Designing a minibinder against a Chloroflexota cysteine hydrolase

The target is a cysteine hydrolase from a Chloroflexota bacterium, and the sequence shown may be one domain of it: MKETKRAQVLDTLEEIADPRHTALLVIDIQNDNASPRGMLASKGRDISWVRKTLPNIKTVLEEARRLGVLVIFMRMTRSKDGSHDSGPLLRLQEMSAHGRGLAEYEIEGTWGNEVLDELEPRPSERQVIKYRSSAFIGTTLDIILRSKAIRSAVAVGLVTEGCVESTVRHLIEHGYYTVVLSDCVSSSSQDMHDAALLKMSARCDVMPSEALLKVWRPARVAHQGGVR
The starting binder, an 86-residue minibinder: MTVEEMVNSPNPSSLLIGKLGEVRHFLGEAVNFAEVLEKNLEKIKKVVALHLANQLEIAARRKGHKKLLKAAKRLKKAAEKYFASQ

Co-folded model of the target and the binder:
Amino acid sequence: MKETKRAQVLDTLEEIADPRHTALLVIDIQNDNASPRGMLASKGRDISWVRKTLPNIKTVLEEARRLGVLVIFMRMTRSKDGSHDSGPLLRLQEMSAHGRGLAEYEIEGTWGNEVLDELEPRPSERQVIKYRSSAFIGTTLDIILRSKAIRSAVAVGLVTEGCVESTVRHLIEHGYYTVVLSDCVSSSSQDMHDAALLKMSARCDVMPSEALLKVWRPARVAHQGGVR
Amino acid sequence: MTVEEMVNSPNPSSLLIGKLGEVRHFLGEAVNFAEVLEKNLEKIKKVVALHLANQLEIAARRKGHKKLLKAAKRLKKAAEKYFASQ
């Protein structure tokens, strides 16, 4: 190895996604957006786009739990009194022909704001409340990741071109190796989903969940999963 | 899903973008990935084909993978020629 002032680089997927320094970030999979009983479905909106990813997300989550990978759920949240509102975000939603138009969507303290019931979040698994697209803005996410000596993040969730992409860009800028699971992220817009994946694939790893699982399943031979 | 199955899917560009990280890490399939892309350019969006060709070339140079480097350069030339004619 050449002595240099450049950082040492993780190069293989085995090194990058090593369970001992990897976190699984489940971004905004919540009852209101992904449950058949949630706000989107109750208003007649199609939710098949997120529902299609749930089997893949569940499989990845099960393996992360088995290996002792740090699991963190993000919850996009609207305060009851509007105290966390973003004028720029609200303006853009109103200018969109298909803006949400939902007053009671993901309101703090409601079932709709909770992590999707089907993911069965555990009491030991941290949940990060966020009020912006990026999970880093105004949250403790970076503190959690640093305190747990995390070097890498695996991103799943919704929506690909929104909260996922914003969080991924910040992960990269904060110096985390980042893996996006292409069959575990989704959007109601296929074109926006594809554009976001294209852009992210220039800056981090974008791969199907099965590619990650090829690395994680053998890792159980050396993992410390019982120590948590 | 094989790369051949991906190019014959309803959304080939989407599946192929989603595969890039895998083939960059598991280079044994990367030559076939490049070759299947080259043979199926009419099924792939221009921006996707050119991006994948560039990323495969970068990966080949980093790893010193001569076969992949040749395949990626061929794909890039073929994509440039094909899309210039559209």
């Amino acid at each position: 190895m050449k002595e240099t002032k450049r950082a040492q680089v993780l190069d293989t997927l085995e090194e990058i996604a090593d369970p001992r320094h990897t976190a699984l970030l489940v971004i905004d999979i919540q009852n209101d957006n992904a449950s058949p009983r949630g706000m989107l479905a109750s208003k007649g909106r199609d939710i098949s786009w997120v529902r299609k990813t749930l089997p893949n997300i569940k499989t990845v989550l099960e393996e992360a739990r088995r290996l002792g990978v740090l699991v963190i759920f993000m919850r996009m949240t609207r305060s009851k009194d509007g105290s966390h509102d973003s004028g720029p975000l609200l303006r853009l939603q109103e200018m969109s022909a298909h803006g949400r138009g939902l007053a009671e969507y993901e309101i703090e303290g409601t079932w709709g704001n909770e992590v999707l019931d089907e993911l069965e979040p555990r009491p030991s698994e941290r949940q990060v409340i966020k009020y912006r697209s990026s999970a880093f803005i105004g949250t403790t996410l970076d503190i959690i990741l640093r305190s747990k000596a995390i070097r890498s993040a695996v991103a799943v969730g919704l929506v690909t071109e929104g909260c996922v992409e914003s969080t991924v860009r910040h992960l990269i800028e904060h110096g985390y190796y980042t893996v996006v699971l292409s069959d575990c992220v989704s959007s109601s817009s296929q074109d926006m989903h594809d554009a976001a994946l294209l852009k992210m694939s220039a800056r981090c790893d974008v791969m199907p969940s099965e590619a990650l699982l090829k690395v994680w399943r053998p890792a159980r031979v050396a993992h410390q999963g019982g120590v948590r | 899903m094989t790369v051949e199955e991906m190019v014959n899917s309803p959304n080939p560009s989407s599946l192929l973008i989603g595969k890039l990280g895998e083939v960059r890490h598991f280079l044994g399939e990367a030559v076939n990935f490049a070759e299947v892309l080259e043979k199926n350019l009419e099924k792939i969006k221009k921006v996707v084909a050119l991006h994948l060709a560039n990323q495969l070339e970068i990966a080949a140079r980093r790893k010193g993978h001569k076969k992949l480097l040749k395949a990626a350069k061929r794909l890039k030339k073929a994509a440039e020629k094909y899309f210039a004619s559209q």
Every structure and every binding outcome described here is computed by models, not measured, and none should be taken as an experimental result.

True or false: E22V/F26K makes the binder a weaker binder of the target.
True; it is predicted to become weaker, so the starting design remains the working design. E22 sits on the binder's helix 2, where it packs against the target's A211 and forms a salt bridge with K214, although the like-charged E210 is close by. F26, in the loop just after that helix, packs on the target's L13. The model finds no reliable placement for either new side chain. One likely reason is that lysine puts a charge where a greasy ring had been resting on leucine. The two changes come together, so the loss can't be pinned on one of them.

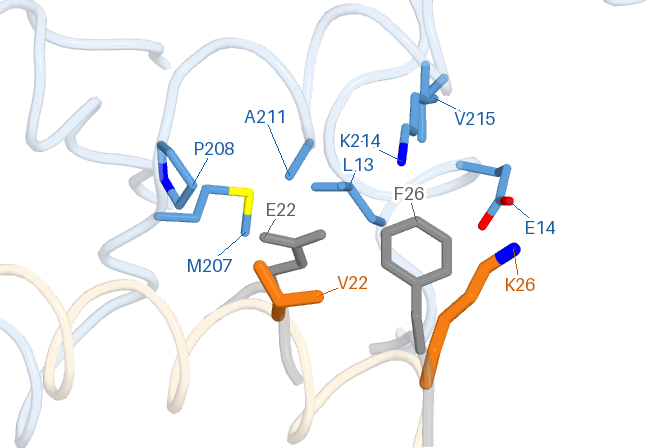
Close-up of E22V/F26K, with the old side chains in gray, the new ones in orange and target residues L13, E14, M207, P208, A211, K214 and V215 in blue. Throughout, dashed lines are the polar contacts of just the one model drawn; the description keeps to bonds found in a majority of the models.

What verdict would you give G21D/E22N for binding the target?
Unfavourable; predicted binding goes down by a large margin, and the working design stays as it is. Both positions are on helix 2. G21 has no side chain, and its backbone hydrogen-bonds with the backbone of the target's V206, while E22 holds its salt bridge with K214. Neither replacement settles into a dependable position. Asparagine has no charge to offer K214, which may be part of the problem, but the pair doesn't show how much each change costs.

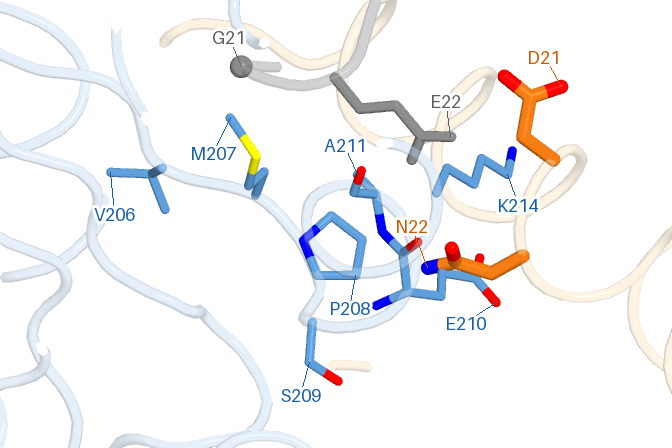
Close-up of G21D/E22N, with the variant laid onto the earlier design's pose, beside target residues V206, M207, P208, S209, E210, A211 and K214.

Could N11D/E22Y weaken the interaction with the target?
Unlikely; it is expected to strengthen it, and by a large margin, so this mutant becomes the working design. On helix 2, Y22 gives up the salt bridge with K214 but hydrogen-bonds to that same lysine and packs on the target's P208, E210 and A211. In the loop before the helix, N11 only grazes the target's Q190, whereas D11 packs on it. Nearby, S13 now packs on D194 and F26 reaches A211. There are losses too: S14 drops its hydrogen bonds to Q190 and D194, and the backbone of G18 drops its bond to S182. The broad, partly polar tyrosine plausibly suits this mixed surface better than glutamate, though the gain belongs to the pair.

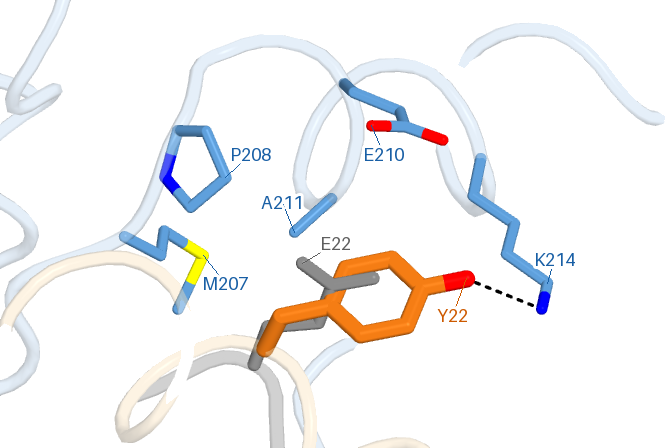
Close-up of E22Y beside target residues M207, P208, E210, A211 and K214.

Would the F26L variant outcompete the working design for the target?
No, plausibly it would lose, and the predicted drop is large; F26 stays. In the working design, F26 packs on the target's L13, A211, K214 and V215. Leucine is also greasy, yet the model can't place it with confidence. Since this is the only change, the loss belongs to position 26. Leucine is smaller and lacks the aromatic ring, so it probably fills the site less well.

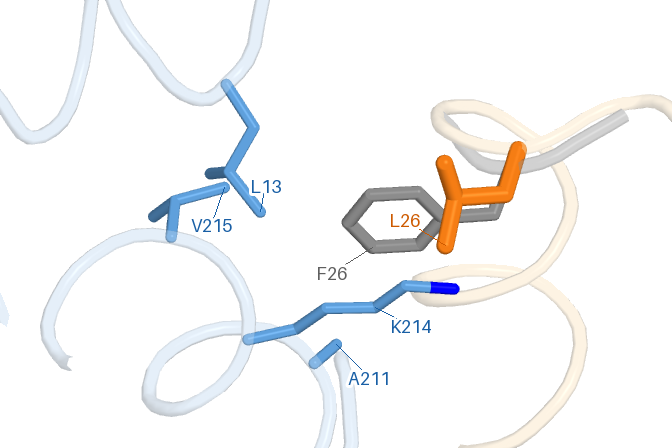
Close-up of F26L, with the variant laid onto the earlier design's pose, beside target residues L13, A211, K214 and V215.

Identify the impact of F26K/K63R on the binding strength of this binder.
Predicted binding strength decreases sharply, and the mutant is set aside. F26 has the same four neighbours as before, and one of them, K214, is itself positively charged. K63, on helix 4, forms a salt bridge with the target's D11. Arginine would keep the positive charge there, but neither new side chain has a trustworthy pose. Lysine at 26 swaps an aromatic surface for a charge, which likely hurts beside L13 and V215. What K63R does by itself stays unknown.

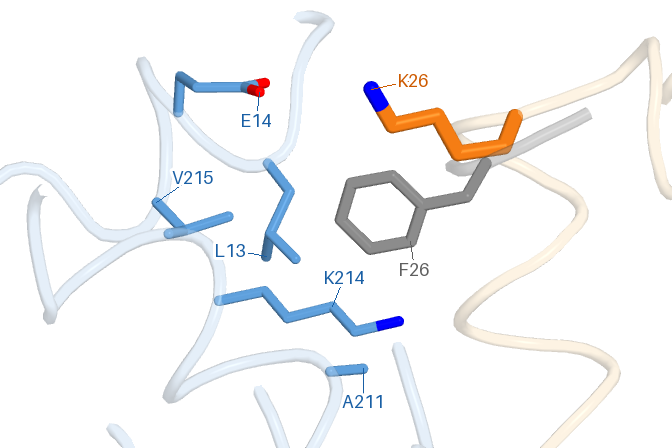
Close-up of F26K beside target residues L13, E14, A211, K214 and V215.

I would like to ask, if you don't mind, whether H51R/Q55R is bad news for the binding of the binder.
Yes, it's bad news: the model expects much weaker binding, and the working design is kept. Both residues are on helix 4. H51 packs on the target's L198 and A202 and hydrogen-bonds to S201. R51 keeps the contact with L198 and the bond to S201, adds a hydrogen bond to the backbone of L198, and loses A202. Q55 hardly meets S201, while R55 hydrogen-bonds to its backbone. On paper the mutant has more polar contacts, so the contacts don't explain so large a fall.

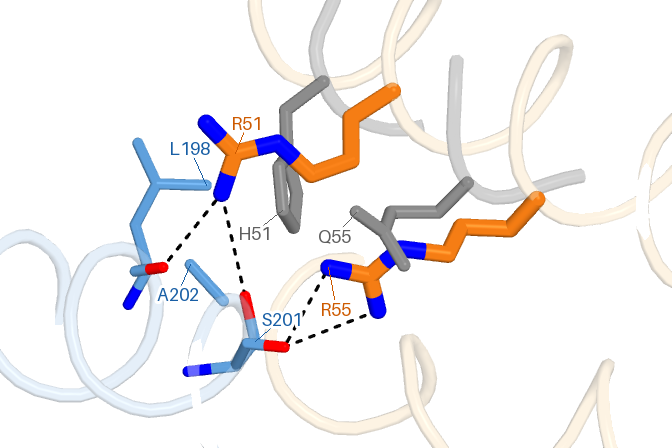
Close-up of H51R/Q55R beside target residues L198, S201 and A202.

True or false: I17L/F26L makes the binder a weaker binder of the target.
True; it is predicted to become much weaker, and neither change is carried forward. I17, on helix 2, packs on the target's L197 and L198, and F26 packs on L13, A211, K214 and V215. Both leucines lack a settled pose. F26L is already predicted to be very costly when made alone, so it may account for much of this result. Whether I17L adds harm can't be read from this mutant.

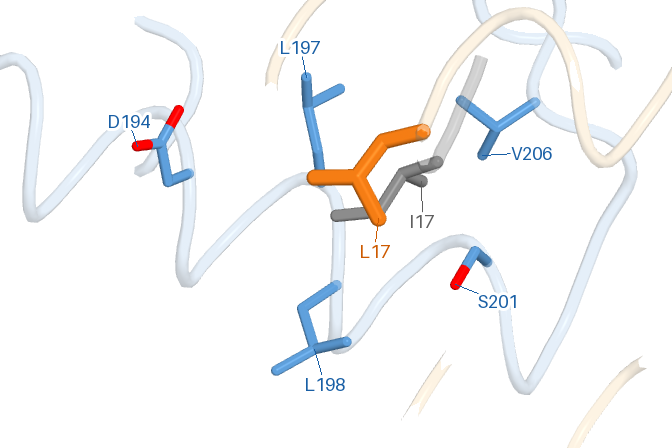
Close-up of I17L beside target residues D194, L197, L198, S201 and V206.

What verdict would you give F26Y/R62Q for binding the target?
Unfavourable; binding is predicted to go down steeply, and the working design is unchanged. Y26 forms a hydrogen bond to the target's E14, but the packing of F26 on L13, A211, K214 and V215 is gone. On helix 4, R62 only skims the target's D11, and Q62 has no lasting contact at all. Elsewhere, the backbone of G21 bonds with that of V206 and H25 touches T12, while Y22 loses E210. The new hydrogen bond probably doesn't repay the lost packing, although R62Q may contribute as well.

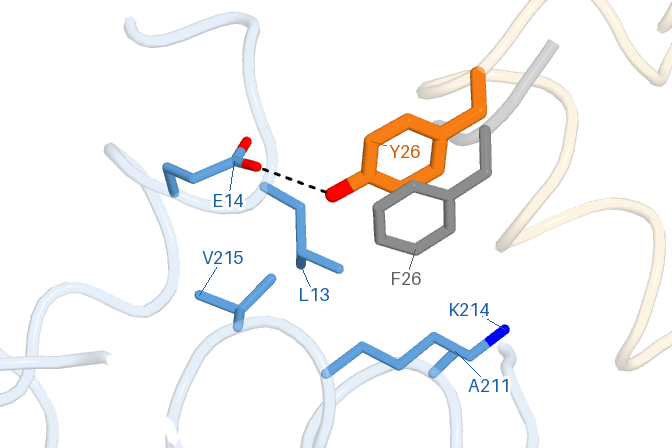
Close-up of F26Y beside target residues L13, E14, A211, K214 and V215.

Could F26W weaken the interaction with the target?
Yes, it likely weakens it, and by a large margin in the model's view, so F26 is kept. This is a single change, and W26 still packs on all four of the target residues that F26 meets: L13, A211, K214 and V215. The only listed loss is at Y22, which no longer packs on E210. The contacts alone don't account for the size of the drop. Tryptophan is bulkier than phenylalanine, and the site may have little tolerance for the extra size.

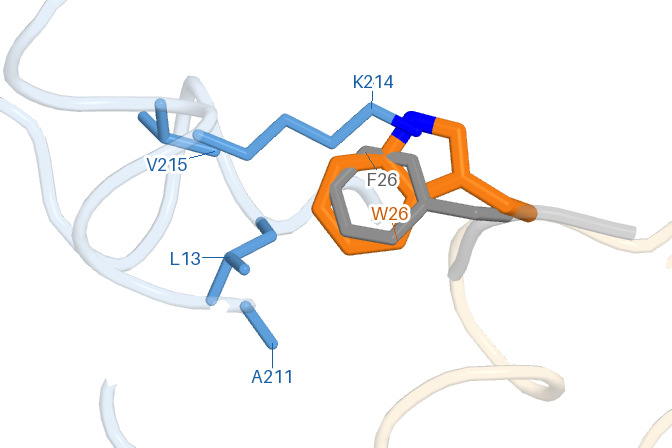
Close-up of F26W beside target residues L13, A211, K214 and V215.

Would the H25Q/R62E variant outcompete the working design for the target?
No, plausibly it would lose by a wide margin, and the working design stands. H25, on helix 2, packs on the target's L13 and D205, and its side chain hydrogen-bonds to D205 and to the backbone of L13. R62, on helix 4, lies near the target's D11. No firm pose emerges for Q25 or E62. Glutamate at 62 would set a negative charge near the negative D11, a likely source of repulsion. The share owed to H25Q is unresolved.

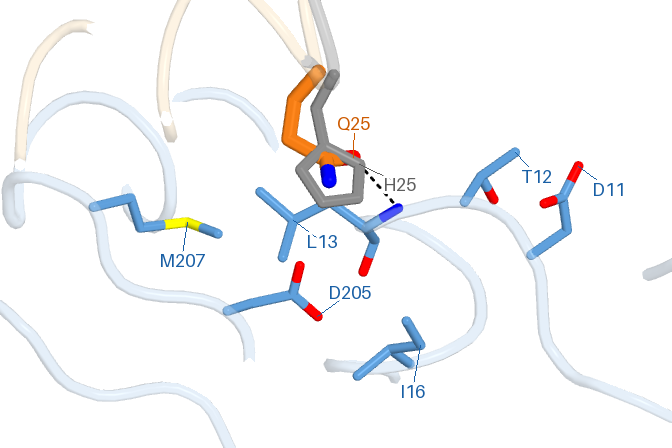
Close-up of H25Q beside target residues D11, T12, L13, I16, D205 and M207.

Identify the impact of S13N/H51M on the binding strength of this binder.
Predicted binding strength decreases greatly, and both changes are dropped. S13, at the start of helix 2, packs on the target's D194. H51, on helix 4, packs on L198 and A202 and hydrogen-bonds to S201. The model is unsure where N13 and M51 go. Methionine can pack against greasy neighbours but is a poor partner for S201, so losing that polar contact may matter. The pairing leaves the blame shared.

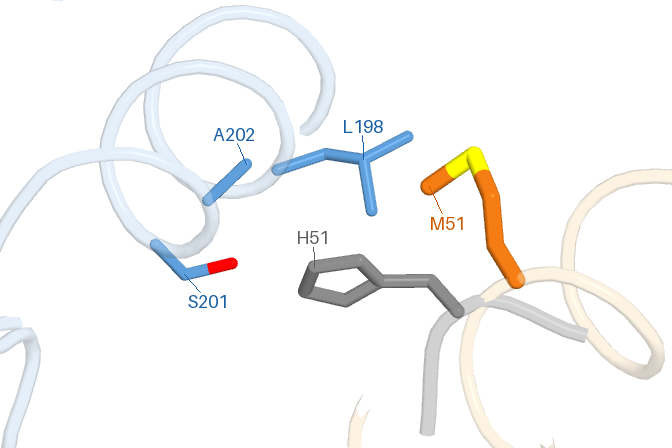
Close-up of H51M, with the variant laid onto the earlier design's pose, beside target residues L198, S201 and A202.

I would like to ask, if you don't mind, whether G18R/Y22K is bad news for the binding of the binder.
Yes, it's bad news, with a large predicted loss, and the working design doesn't change. Both positions are on helix 2. G18 lies lightly against the target's S182, V206, M207 and P208, and Y22 packs on P208, E210 and A211 while hydrogen-bonding to K214. Neither R18 nor K22 has a convincing pose. Lysine at 22 gives up the aromatic ring and brings a positive charge towards K214, which probably doesn't help. The effect of G18R can't be separated out.

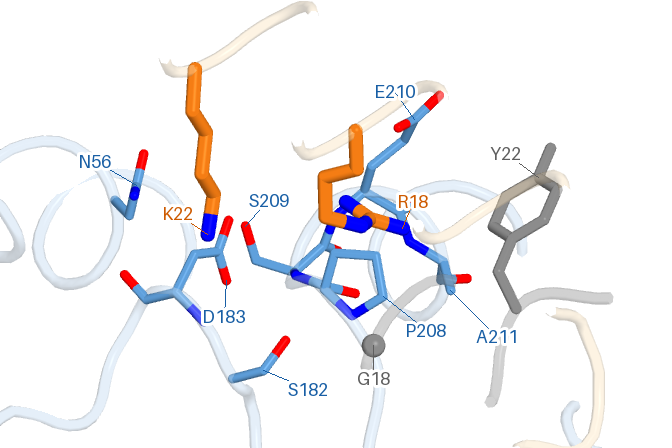
Close-up of G18R/Y22K, with the variant laid onto the earlier design's pose, beside target residues N56, S182, D183, P208, S209, E210 and A211.

True or false: H25Y makes the binder a weaker binder of the target.
False; it is predicted to become a stronger binder, by a clear margin, and the mutant becomes the working design. Y25 keeps the hydrogen bond to the target's D205 and the packing on L13 and D205, and it adds T12, I16 and M207. It gives up the hydrogen bond to the backbone of L13. I17 also gains contact with V206. As the only change, H25Y earns the credit, and the larger aromatic side chain plausibly covers more of this largely greasy pocket.

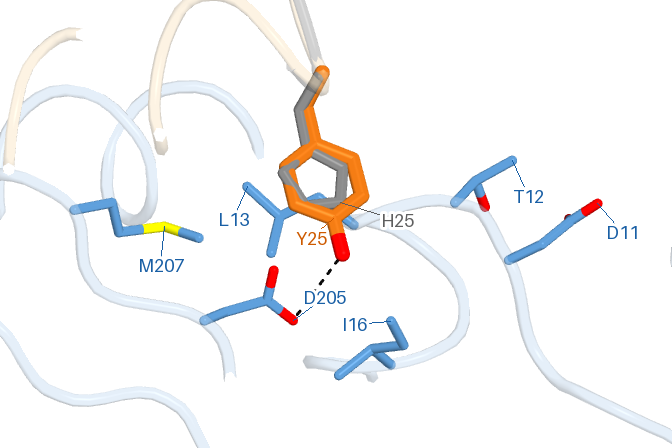
Close-up of H25Y beside target residues D11, T12, L13, I16, D205 and M207.

What verdict would you give G18A/K63W for binding the target?
Favourable; predicted binding goes up clearly, and both changes are carried forward. A18 adds only a methyl group on helix 2 and brushes the same four target residues as G18: S182, V206, M207 and P208. On helix 4, K63 has only a faint contact with the target's D11 in this working design, while W63 packs on it. The visible gain is therefore at 63, perhaps because the large ring covers more surface, but the pair doesn't prove which change matters.

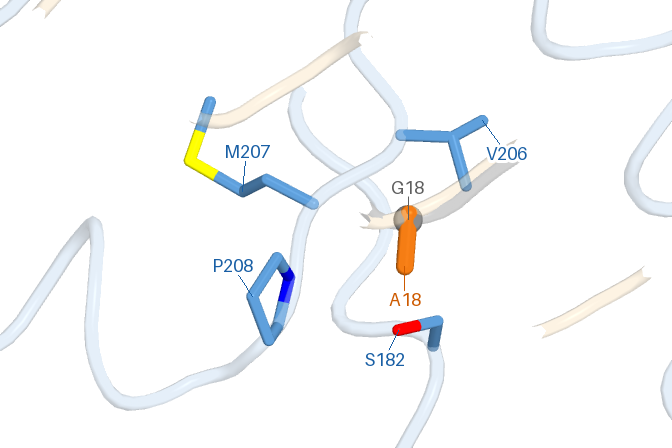
Close-up of G18A beside target residues S182, V206, M207 and P208.

Could S13A weaken the interaction with the target?
Unlikely; it is expected to stay similar, and the working design keeps S13. A13 packs on the target's D194 just as S13 does. Serine's hydroxyl makes no listed bond there, which fits the small effect of removing it.

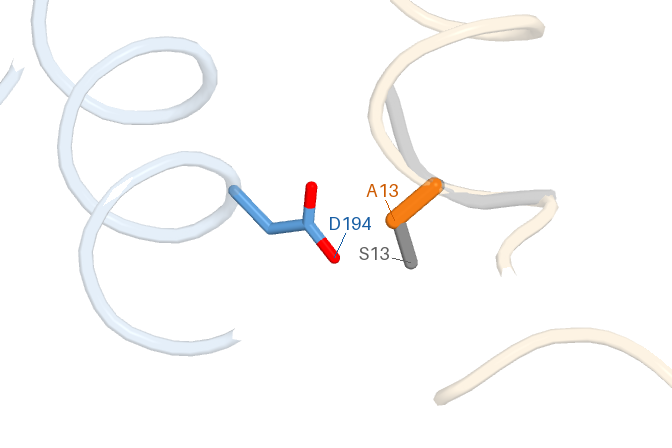
Close-up of S13A beside target residue D194.

So which design is the overall best?
It is the mutant that carries N11D/E22Y, then H25Y, then G18A/K63W, and it is predicted to bind far better than the starting design: MTVEEMVNSPDPSSLLIAKLGYVRYFLGEAVNFAEVLEKNLEKIKKVVALHLANQLEIAARRWGHKKLLKAAKRLKKAAEKYFASQ

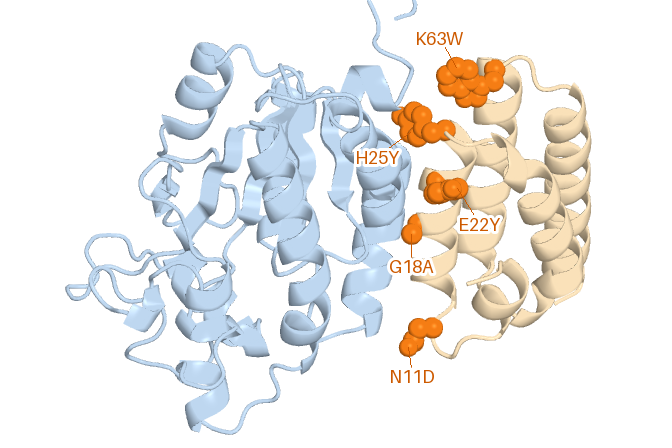
The whole final complex, with the target in pale blue, the binder in pale orange and the side chains that differ from the start as orange spheres.

What does this target want from a binder?
The predictions favor an aromatic cluster at the end of helix 2. Position 26 wants phenylalanine: leucine and tryptophan each fail alone, and lysine and tyrosine fail in company. Position 25 favors tyrosine, which packs around the target's L13 and bonds to D205. Position 22 also favors tyrosine, against P208, A211 and K214, though it arrived with N11D; valine, asparagine and lysine there all belong to losing pairs.

Around that cluster, the predictions favor keeping R24, whose salt bridge with the target's D205 is present in both the first and the final design, and I17 and V47, which rest on L198. H51 is best left alone, since arginine and methionine both appear in weaker mutants. Position 18 should stay small: alanine is accepted, while arginine sits in a losing pair. Position 13 takes serine or alanine equally well.

Near the target's D11, positive R62 and a broad W63 look favorable, and a negative charge at 62 looks risky. The binder's own D11 packs on Q190 but lies close to the like-charged D194, so its value remains uncertain. Above all, the predictions advise against trading the packing of F26 for a charge or a single new hydrogen bond.